A nanobody against an alphaproteobacterial cupin

The starting design was a nanobody, modelled with its framework face and CDR loops lying across strands and loops of a mannose-6-phosphate isomerase-like protein of the cupin superfamily. All structures and binding effects here were computed, not measured, and may be mistaken. Numbering is sequential along each chain, with no antibody scheme.

Target: MRLLLALAGGSLAHFELPAGAVSHAVTHRTVEELWYVVAGAARLWRRAGSEERIEPLAPGTAVTIPLGTAFQFRAEGDEPFAFVAVTMPPWPGADEAVAVEGPWTATVSAGR

Starting nanobody: EVQLVESGGGLVQAGGSLRLSCVASGISFRFKLAAWYRQPPGNERDWVATIDKRGTDYADSVKGRFTVSRDNAKNTLYLQMNSLEPEDTATYYCWDFKRNIWGQGTLVTVSS

Modelled complex:
Amino acid sequence: MRLLLALAGGSLAHFELPAGAVSHAVTHRTVEELWYVVAGAARLWRRAGSEERIEPLAPGTAVTIPLGTAFQFRAEGDEPFAFVAVTMPPWPGADEAVAVEGPWTATVSAGR
Amino acid sequence: EVQLVESGGGLVQAGGSLRLSCVASGISFRFKLAAWYRQPPGNERDWVATIDKRGTDYADSVKGRFTVSRDNAKNTLYLQMNSLEPEDTATYYCWDFKRNIWGQGTLVTVSS
């Protein structure tokens, strides 16, 4: 994750996942997010309470990650997957992401 | 304009089989990265299966029972569904990543 900009109410970040890679499954302690996909394709797993879904992501797709949502994403196809995200409140640092059990084995190192 | 049209849904008893088709319109259409999603009654769409040049991938709930395939000479994506269970009841949609388009869906009802 690369932090781009911040205001008092939120941060803007860029995230990129190499082709075929799988993120860590996490939930956030304090932030909620809005995502806008800019490149590549992905499958997004989300779980909130007892509800669980896997949805497609493609350029132009926008999604929400409400506080307390467990999520994991994986790049599909041959291209890197990338999105920009707004975090609200501003991204507080490395302790924000908490590991959870997700549907896929992560292939990236620690972090998002 | 490219359109996706699903067919092959219907009423089937538990343990039965159905084969769904998704036909793409368009002279130069090829499925590259494509998927099946399903929407159970009263719920949101959820991932079933994906196919790309690397192979196929399936949701845990359908592994071993469903097979996704394609015939690009016919511009058709297939979903073979075996050993159907009542929990498979849903409207099934095909999705094409490159154009980010969905079919209109075909209803599958599995009775106990």
């Amino acid at each position: 994750m690369r932090l781009l900009l911040a205001l008092a109410g939120g941060s803007l970040a860029h995230f990129e996942l190499p082709a075929g890679a799988v993120s860590h499954a996490v939930t956030h302690r304090t932030v909620e997010e809005l995502w806008y996909v800019v490149a590549g394709a992905a499958r997004l797993w989300r779980r909130a309470g007892s509800e669980e879904r896997i949805e497609p992501l493609a350029p132009g797709t926008a999604v929400t990650i409400p506080l307390g949502t467990a999520f994991q994403f994986r790049a599909e196809g041959d291209e890197p997957f990338a999105f920009v995200a707004v975090t609200m409140p501003p991204w507080p640092g490395a302790d924000e992401a908490v590991a959870v059990e997700g549907p896929w084995t992560a292939t990236v190192s620690a972090g998002r | 304009e490219v359109q996706l049209v699903e067919s092959g849904g219907g009423l089937v008893q538990a343990g039965g089989s159905l084969r769904l088709s998704c036909v793409a319109s368009g002279i130069s259409f090829r499925f590259k990265l494509a998927a099946w999603y399903r929407q159970p009654p009263g719920n949101e769409r959820d991932w079933v299966a994906t196919i790309d040049k690397r192979g196929t991938d399936y949701a845990d709930s359908v592994k071993g029972r469903f097979t996704v395939s394609r015939d690009n000479a016919k511009n058709t994506l297939y979903l073979q569904m075996n050993s159907l269970e009542p929990e498979d009841t849903a409207t099934y949609y095909c999705w094409d990543f490159k154009r980010n388009i969905w079919g209109q869906g075909t209803l599958v009802t599995v009775s106990s």

The framework lay along the target strand from Arg53 to Pro56. Binder Asp46 and Trp47 hydrogen-bonded to the backbone of target Ile54, while binder Tyr37, Trp95 and Trp102 gathered around target Pro56. In CDR2, Asp57 formed salt bridges with target Arg43 and Arg74, and Lys53 with target Asp78. Leu33 of CDR1 rested on target Glu76, and Phe97 of CDR3 covered target Gly40, Ala41, Ala58 and Pro59. Each mutant was built from, and compared with, the best design so far, called the template. All substitutions were in the binder.

1. Threonine 50 to histidine: the prediction was much weaker binding. This CDR2 threonine had only grazed target Arg43 and Glu76, yet the mutant could not be placed reliably on the target. The imidazole ring may have needed more room than the site offered.

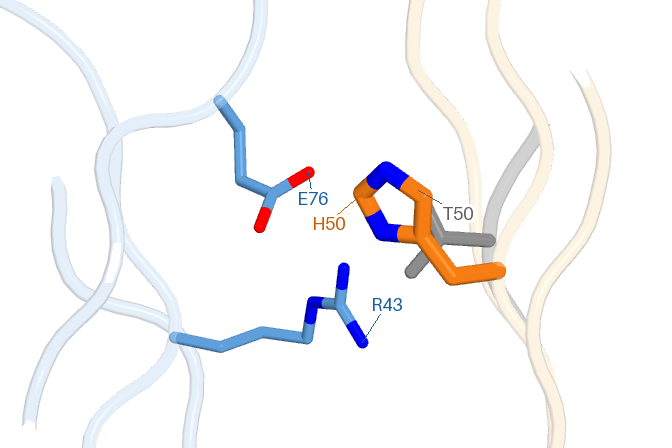
Threonine 50 to histidine near target Arg43 and Glu76, with the old side chain gray, the new one orange and target residues blue. Here and below, any dashes link polar atoms that lie close in one sampled model; the description keeps to bonds found in a majority of the models.

2. Changing asparagine 100 to valine made the nanobody a weaker binder in the prediction. The CDR3 asparagine had lightly brushed target Ala58, Pro59 and Thr61, and with valine no dependable binding mode emerged. Such light contacts explain little; asparagine may have favored a loop conformation that valine did not.

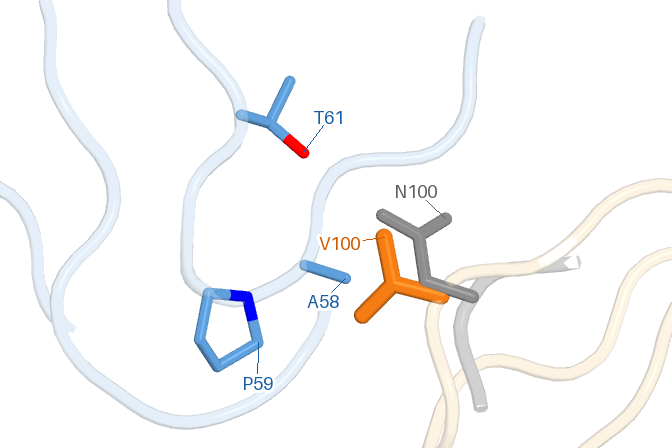
Asparagine 100 to valine beside target Ala58, Pro59 and Thr61.

3. Next came threonine 50 to lysine with asparagine 100 to tyrosine. Relative to the template, predicted affinity fell sharply. Both light contacts, near target Glu76 and Pro59 respectively, were given much larger side chains, and the docking became uncertain. Either substitution could have been responsible.

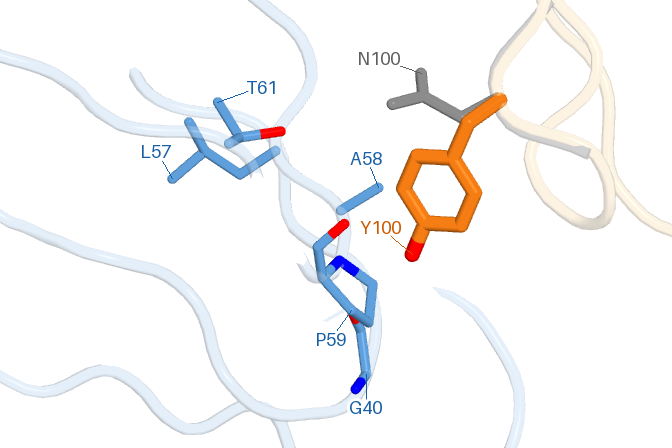
Asparagine 100 to tyrosine, laid onto the template's pose, with target Gly40, Leu57, Ala58, Pro59 and Thr61.

4. Against the template, phenylalanine 97 to glycine was predicted to bind better. The ring had covered target Gly40, Ala41, Ala58 and Pro59, whereas glycine only skimmed the two alanines. A gain from less contact suggested that the ring had fitted awkwardly, or that CDR3 benefited from a freer backbone. This mutant became the template.

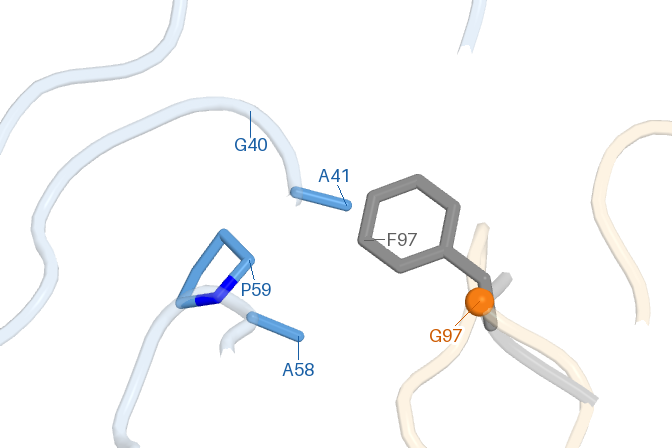
Phenylalanine 97 to glycine, with target Gly40, Ala41, Ala58 and Pro59.

5. For lysine 32 to arginine with glycine 97 to methionine, the computed verdict was stronger binding. Neither residue at CDR1 position 32 held a lasting target contact, but methionine settled against target Ala41 and Glu76. Binder Trp95 took up contact with target Ala58 as Asn100 lost it, and binder Lys98 gained a salt bridge to target Asp78. Flexible methionine plausibly filled space without a ring's constraints, though its contribution was not isolated. Both substitutions were carried forward.

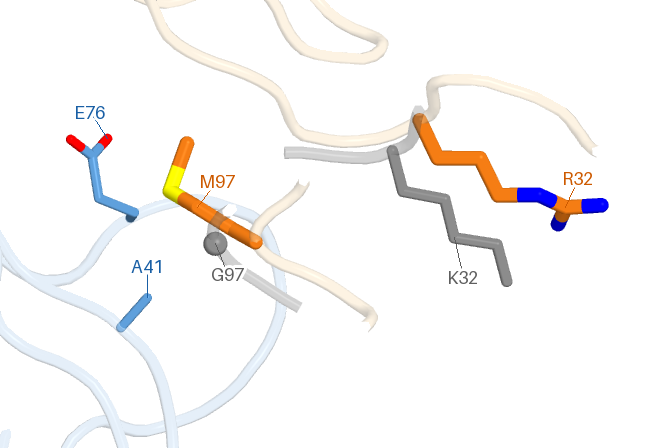
Glycine 97 to methionine and lysine 32 to arginine, with target Ala41 and Glu76.

6. Replacing arginine 99 with lysine greatly weakened predicted binding. Neither side chain steadily engaged the target, so direct contacts gave no explanation. Elsewhere, binder Leu33 left target Gly77, Thr50 lost the template's hydrogen bond to target Glu76, and Trp95 left target Ala58. New contacts, including a salt bridge from binder Arg54 to target Asp78, did not compensate. The arginine may have supported the shape of CDR3.

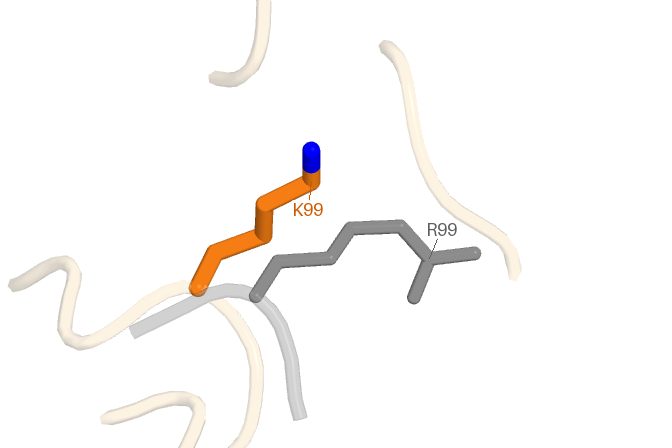
Arginine 99 to lysine, with no target residue close enough to be drawn.

7. Take lysine 53 to tyrosine together with methionine 97 to tyrosine. Modelled affinity dropped far below the template's. Binder Tyr53 still touched target Asp78 but could not form the salt bridge. Tyr97 occupied the old phenylalanine patch and hydrogen-bonded to target Glu79, while binder Trp95 lost target Ala58. The lost charge and the returning ring were both plausible causes.

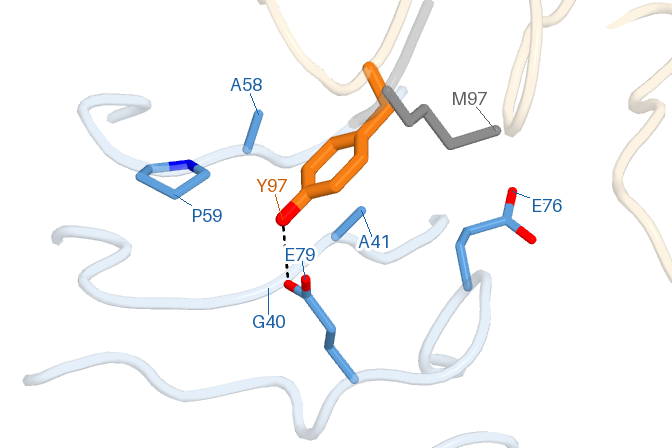
Methionine 97 to tyrosine, with target Gly40, Ala41, Ala58, Pro59, Glu76 and Glu79.

8. Compared with the template, aspartate 57 to glutamate was expected to bind about equally well. The longer acid kept the salt bridges to target Arg43 and Arg74, whose flexible side chains presumably accommodated it. The hydrogen bond from binder Thr50 to target Glu76 disappeared at no evident cost. The template kept aspartate.

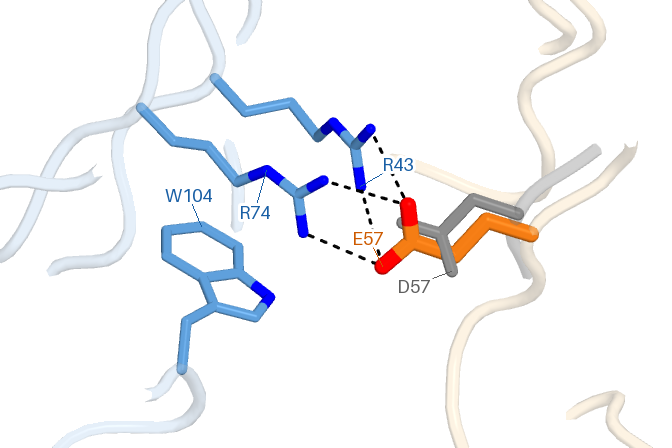
Aspartate 57 to glutamate, with target Arg43, Arg74 and Trp104.

9. Asparagine 100 to isoleucine: much worse, by prediction. Asparagine had just reached target Ala58 and Pro59, and the mutant had no well-defined position on the target. As with valine, a beta-branched hydrophobic residue seemed ill suited to this part of CDR3.

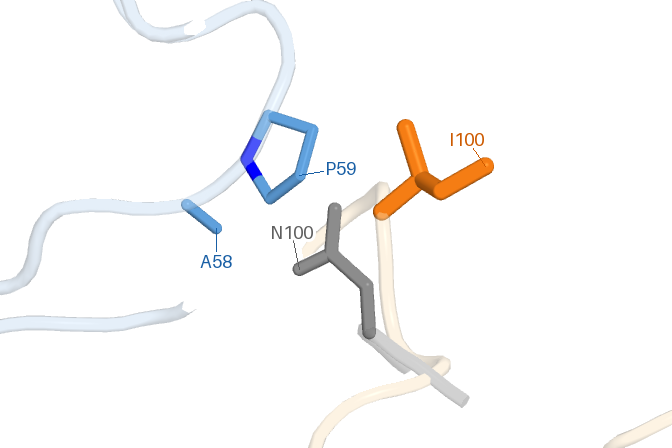
Asparagine 100 to isoleucine, laid onto the template's pose, beside target Ala58 and Pro59.

10. Substituting lysine 53 to arginine and tryptophan 95 to leucine left a much poorer predicted binder. Arginine preserved the salt bridge to target Asp78, though not the packing against it. The indole had spanned target Pro56, Leu57 and Ala58, but leucine reached only the proline, and binder Met97 lost target Ala41. The shrunken hydrophobic contact looked the likelier cause, although neither change was tested alone.

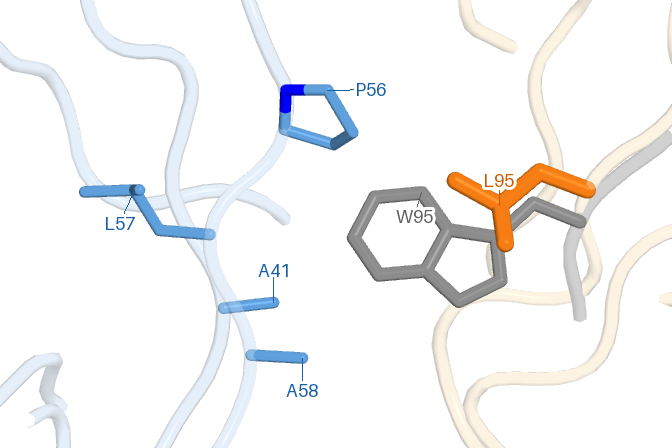
Tryptophan 95 to leucine, with target Ala41, Pro56, Leu57 and Ala58.

11. Then came lysine 98 to aspartate, which lowered computed affinity steeply. The CDR3 lysine had formed salt bridges with target Asp78 and Glu79. Reversing its charge probably turned attraction to this acidic loop into repulsion, and no credible complex was obtained.

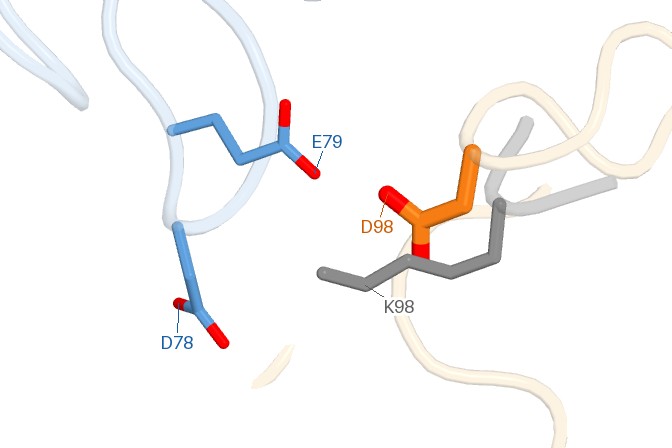
Lysine 98 to aspartate beside target Asp78 and Glu79.

12. Beside the template, leucine 33 to tryptophan with aspartate 52 to tyrosine was predicted to bind far worse. Leucine had lain against target Glu76 and Gly77, and the CDR2 aspartate had grazed Gly77. The mutant could not be docked with confidence. Two large rings may have crowded the same loop, but their effects could not be separated.

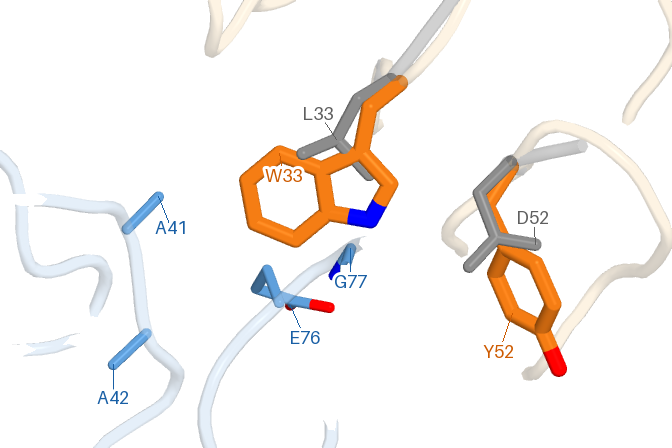
Leucine 33 to tryptophan and aspartate 52 to tyrosine, laid onto the template's pose, with target Ala41, Ala42, Glu76 and Gly77.

13. For threonine 50 to glutamate with tryptophan 95 to valine, the prediction was a large loss of binding. An acid replaced the hydroxyl that had bonded to target Glu76, and a small side chain replaced the indole over target Pro56 to Ala58. The binding mode became unclear; repulsion, lost packing or both could account for that.

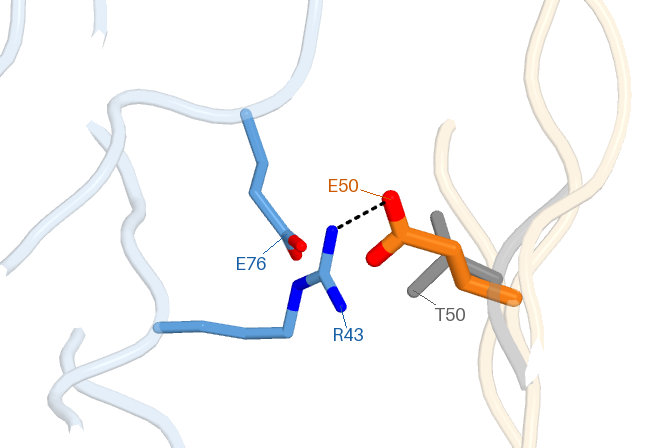
Threonine 50 to glutamate, with target Arg43 and Glu76.

14. Exchanging leucine 33 for isoleucine made predicted binding much weaker. Isoleucine still lay against target Glu76 and Gly77, but binder Thr50 lost its bond to Glu76, Trp95 lost target Ala58, and Lys98 lost target Asp78. Binder Glu44 also came close to the like-charged target Glu55. Branching next to the backbone may have shifted the whole interface.

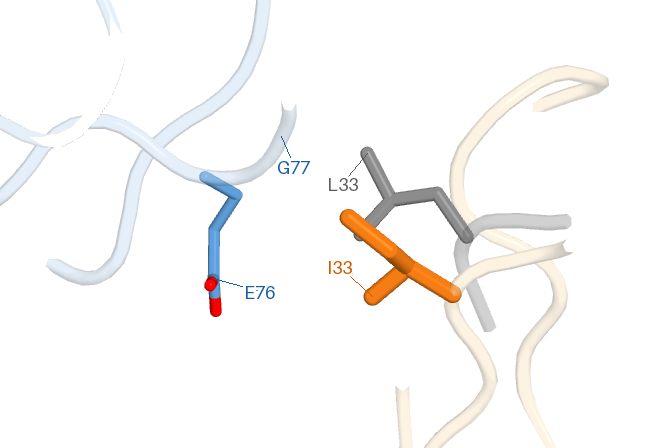
Leucine 33 to isoleucine against target Glu76 and Gly77.

15. With aspartate 52 to glutamate, modelled affinity was neither appreciably raised nor lowered. Both acids only brushed target Gly77, so the extra methylene apparently found nothing to gain or disturb. The template was unchanged.

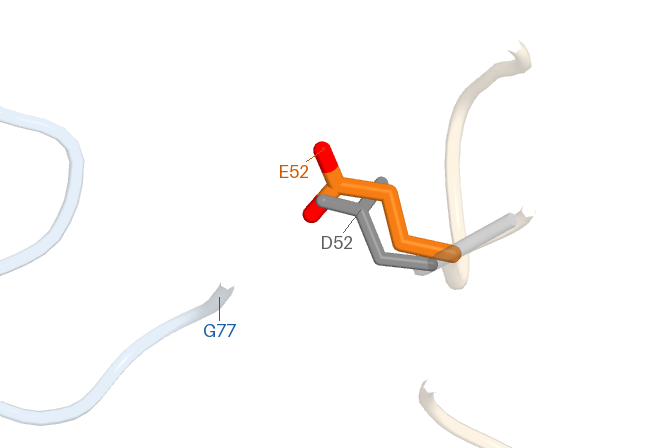
Aspartate 52 to glutamate near target Gly77.

16. Measured against the template in the model, leucine 33 to phenylalanine with tryptophan 95 to leucine was predicted to bind far less well. The phenyl ring contacted target Gly77 and Asp78 instead of Glu76 and Gly77, and Leu95 scarcely reached target Pro56. Binder Met97 lost target Ala41, and Lys98 its bridge to Asp78. Every mutant lacking Trp95 had now fared badly, though each carried a second substitution.

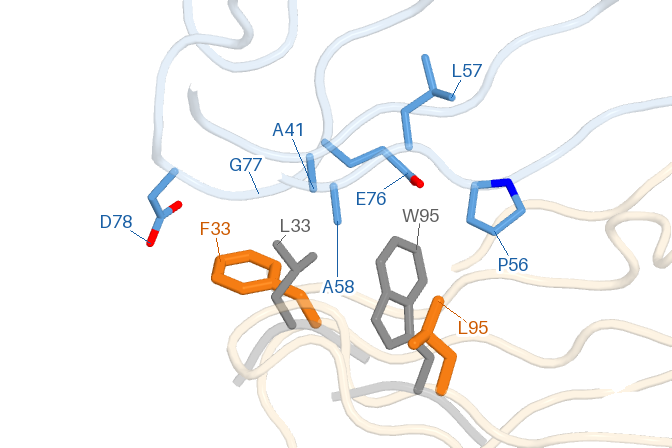
Leucine 33 to phenylalanine and tryptophan 95 to leucine, with target Ala41, Pro56 to Ala58, and Glu76 to Asp78.

17. Leucine 33 to tyrosine: no real difference was predicted. Like phenylalanine, tyrosine lay against target Gly77 and Asp78, and binder Lys53 and Lys98 both lost their salt bridges to Asp78. The ring's packing may have offset those losses. Its tolerance here also cast suspicion on Leu95 in the previous mutant. Leucine stayed in the template.

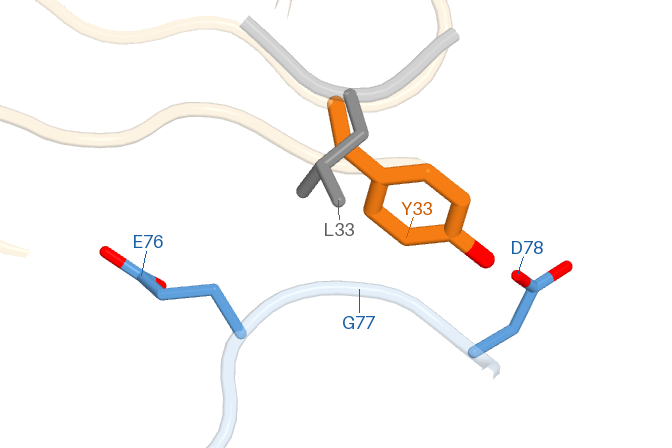
Leucine 33 to tyrosine, with target Glu76, Gly77 and Asp78.

18. Changing lysine 53 to serine and aspartate 57 to asparagine severely weakened predicted binding. The pair removed the CDR2 charges that had engaged target Asp78 on one side and target Arg43 and Arg74 on the other. No reliable arrangement emerged, and the loss could not be assigned to either substitution.

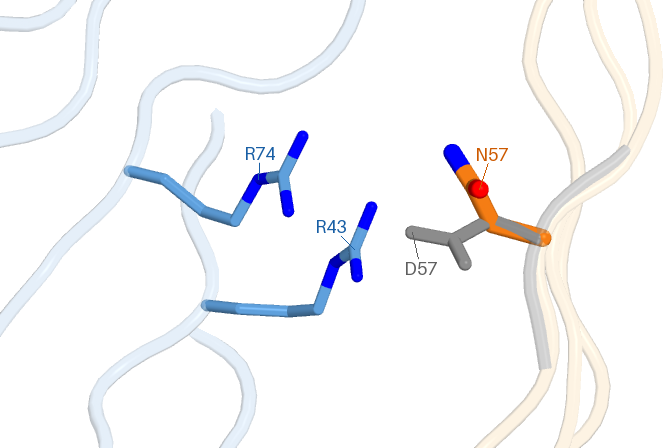
Aspartate 57 to asparagine, laid onto the template's pose, with target Arg43 and Arg74.

19. Consider aspartate 57 to threonine. Expected affinity was greatly reduced relative to the template. Threonine hydrogen-bonded to target Arg43, but the salt bridges to Arg43 and Arg74 were gone. Since glutamate had been tolerated, negative charge seemed to matter more here than exact length.

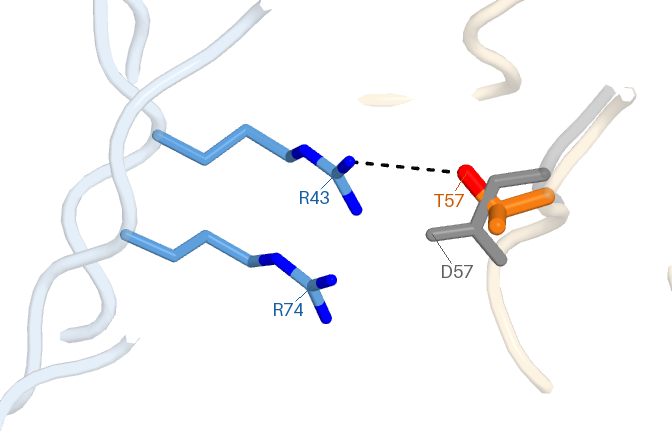
Aspartate 57 to threonine, with target Arg43 and Arg74.

The best design overall was mutant 5, which differed from the start by lysine 32 to arginine and phenylalanine 97 to methionine. It was predicted to bind far better than the starting nanobody, with a confidently modelled interface.

Final nanobody: EVQLVESGGGLVQAGGSLRLSCVASGISFRFRLAAWYRQPPGNERDWVATIDKRGTDYADSVKGRFTVSRDNAKNTLYLQMNSLEPEDTATYYCWDMKRNIWGQGTLVTVSS

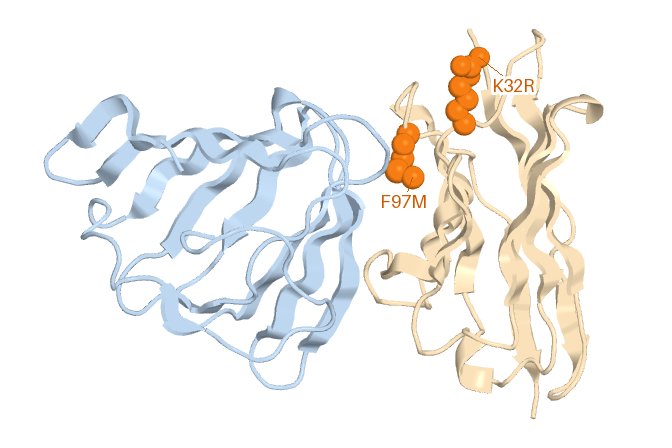
The whole final complex, with the target pale blue, the binder pale orange and side chains that differ from the start as orange spheres.

The predictions favored a binder that held the target's Arg53 to Pro56 strand with its framework, through Tyr37, Asp46, Trp47 and Trp102, none of which was varied. Beside these, they favored the broad indole of binder Trp95 over target Pro56 to Ala58, and flexible methionine rather than an aromatic ring at binder position 97, although these preferences rested largely on paired substitutions. They also favored matched charges: aspartate or glutamate at binder position 57 for target Arg43 and Arg74, and lysine at 98, and probably at 53, facing the target's acidic Glu76 to Glu79 loop. Binder position 33 accepted leucine or tyrosine, and position 52 either acid.

The changes to avoid, by these predictions, were a neutral residue at binder position 57, an acid at 98, isoleucine at 33, larger residues in place of Thr50, and hydrophobic replacements for Asn100. Arg99 was also worth keeping despite having no steady target contact, since even lysine there was computed to be costly.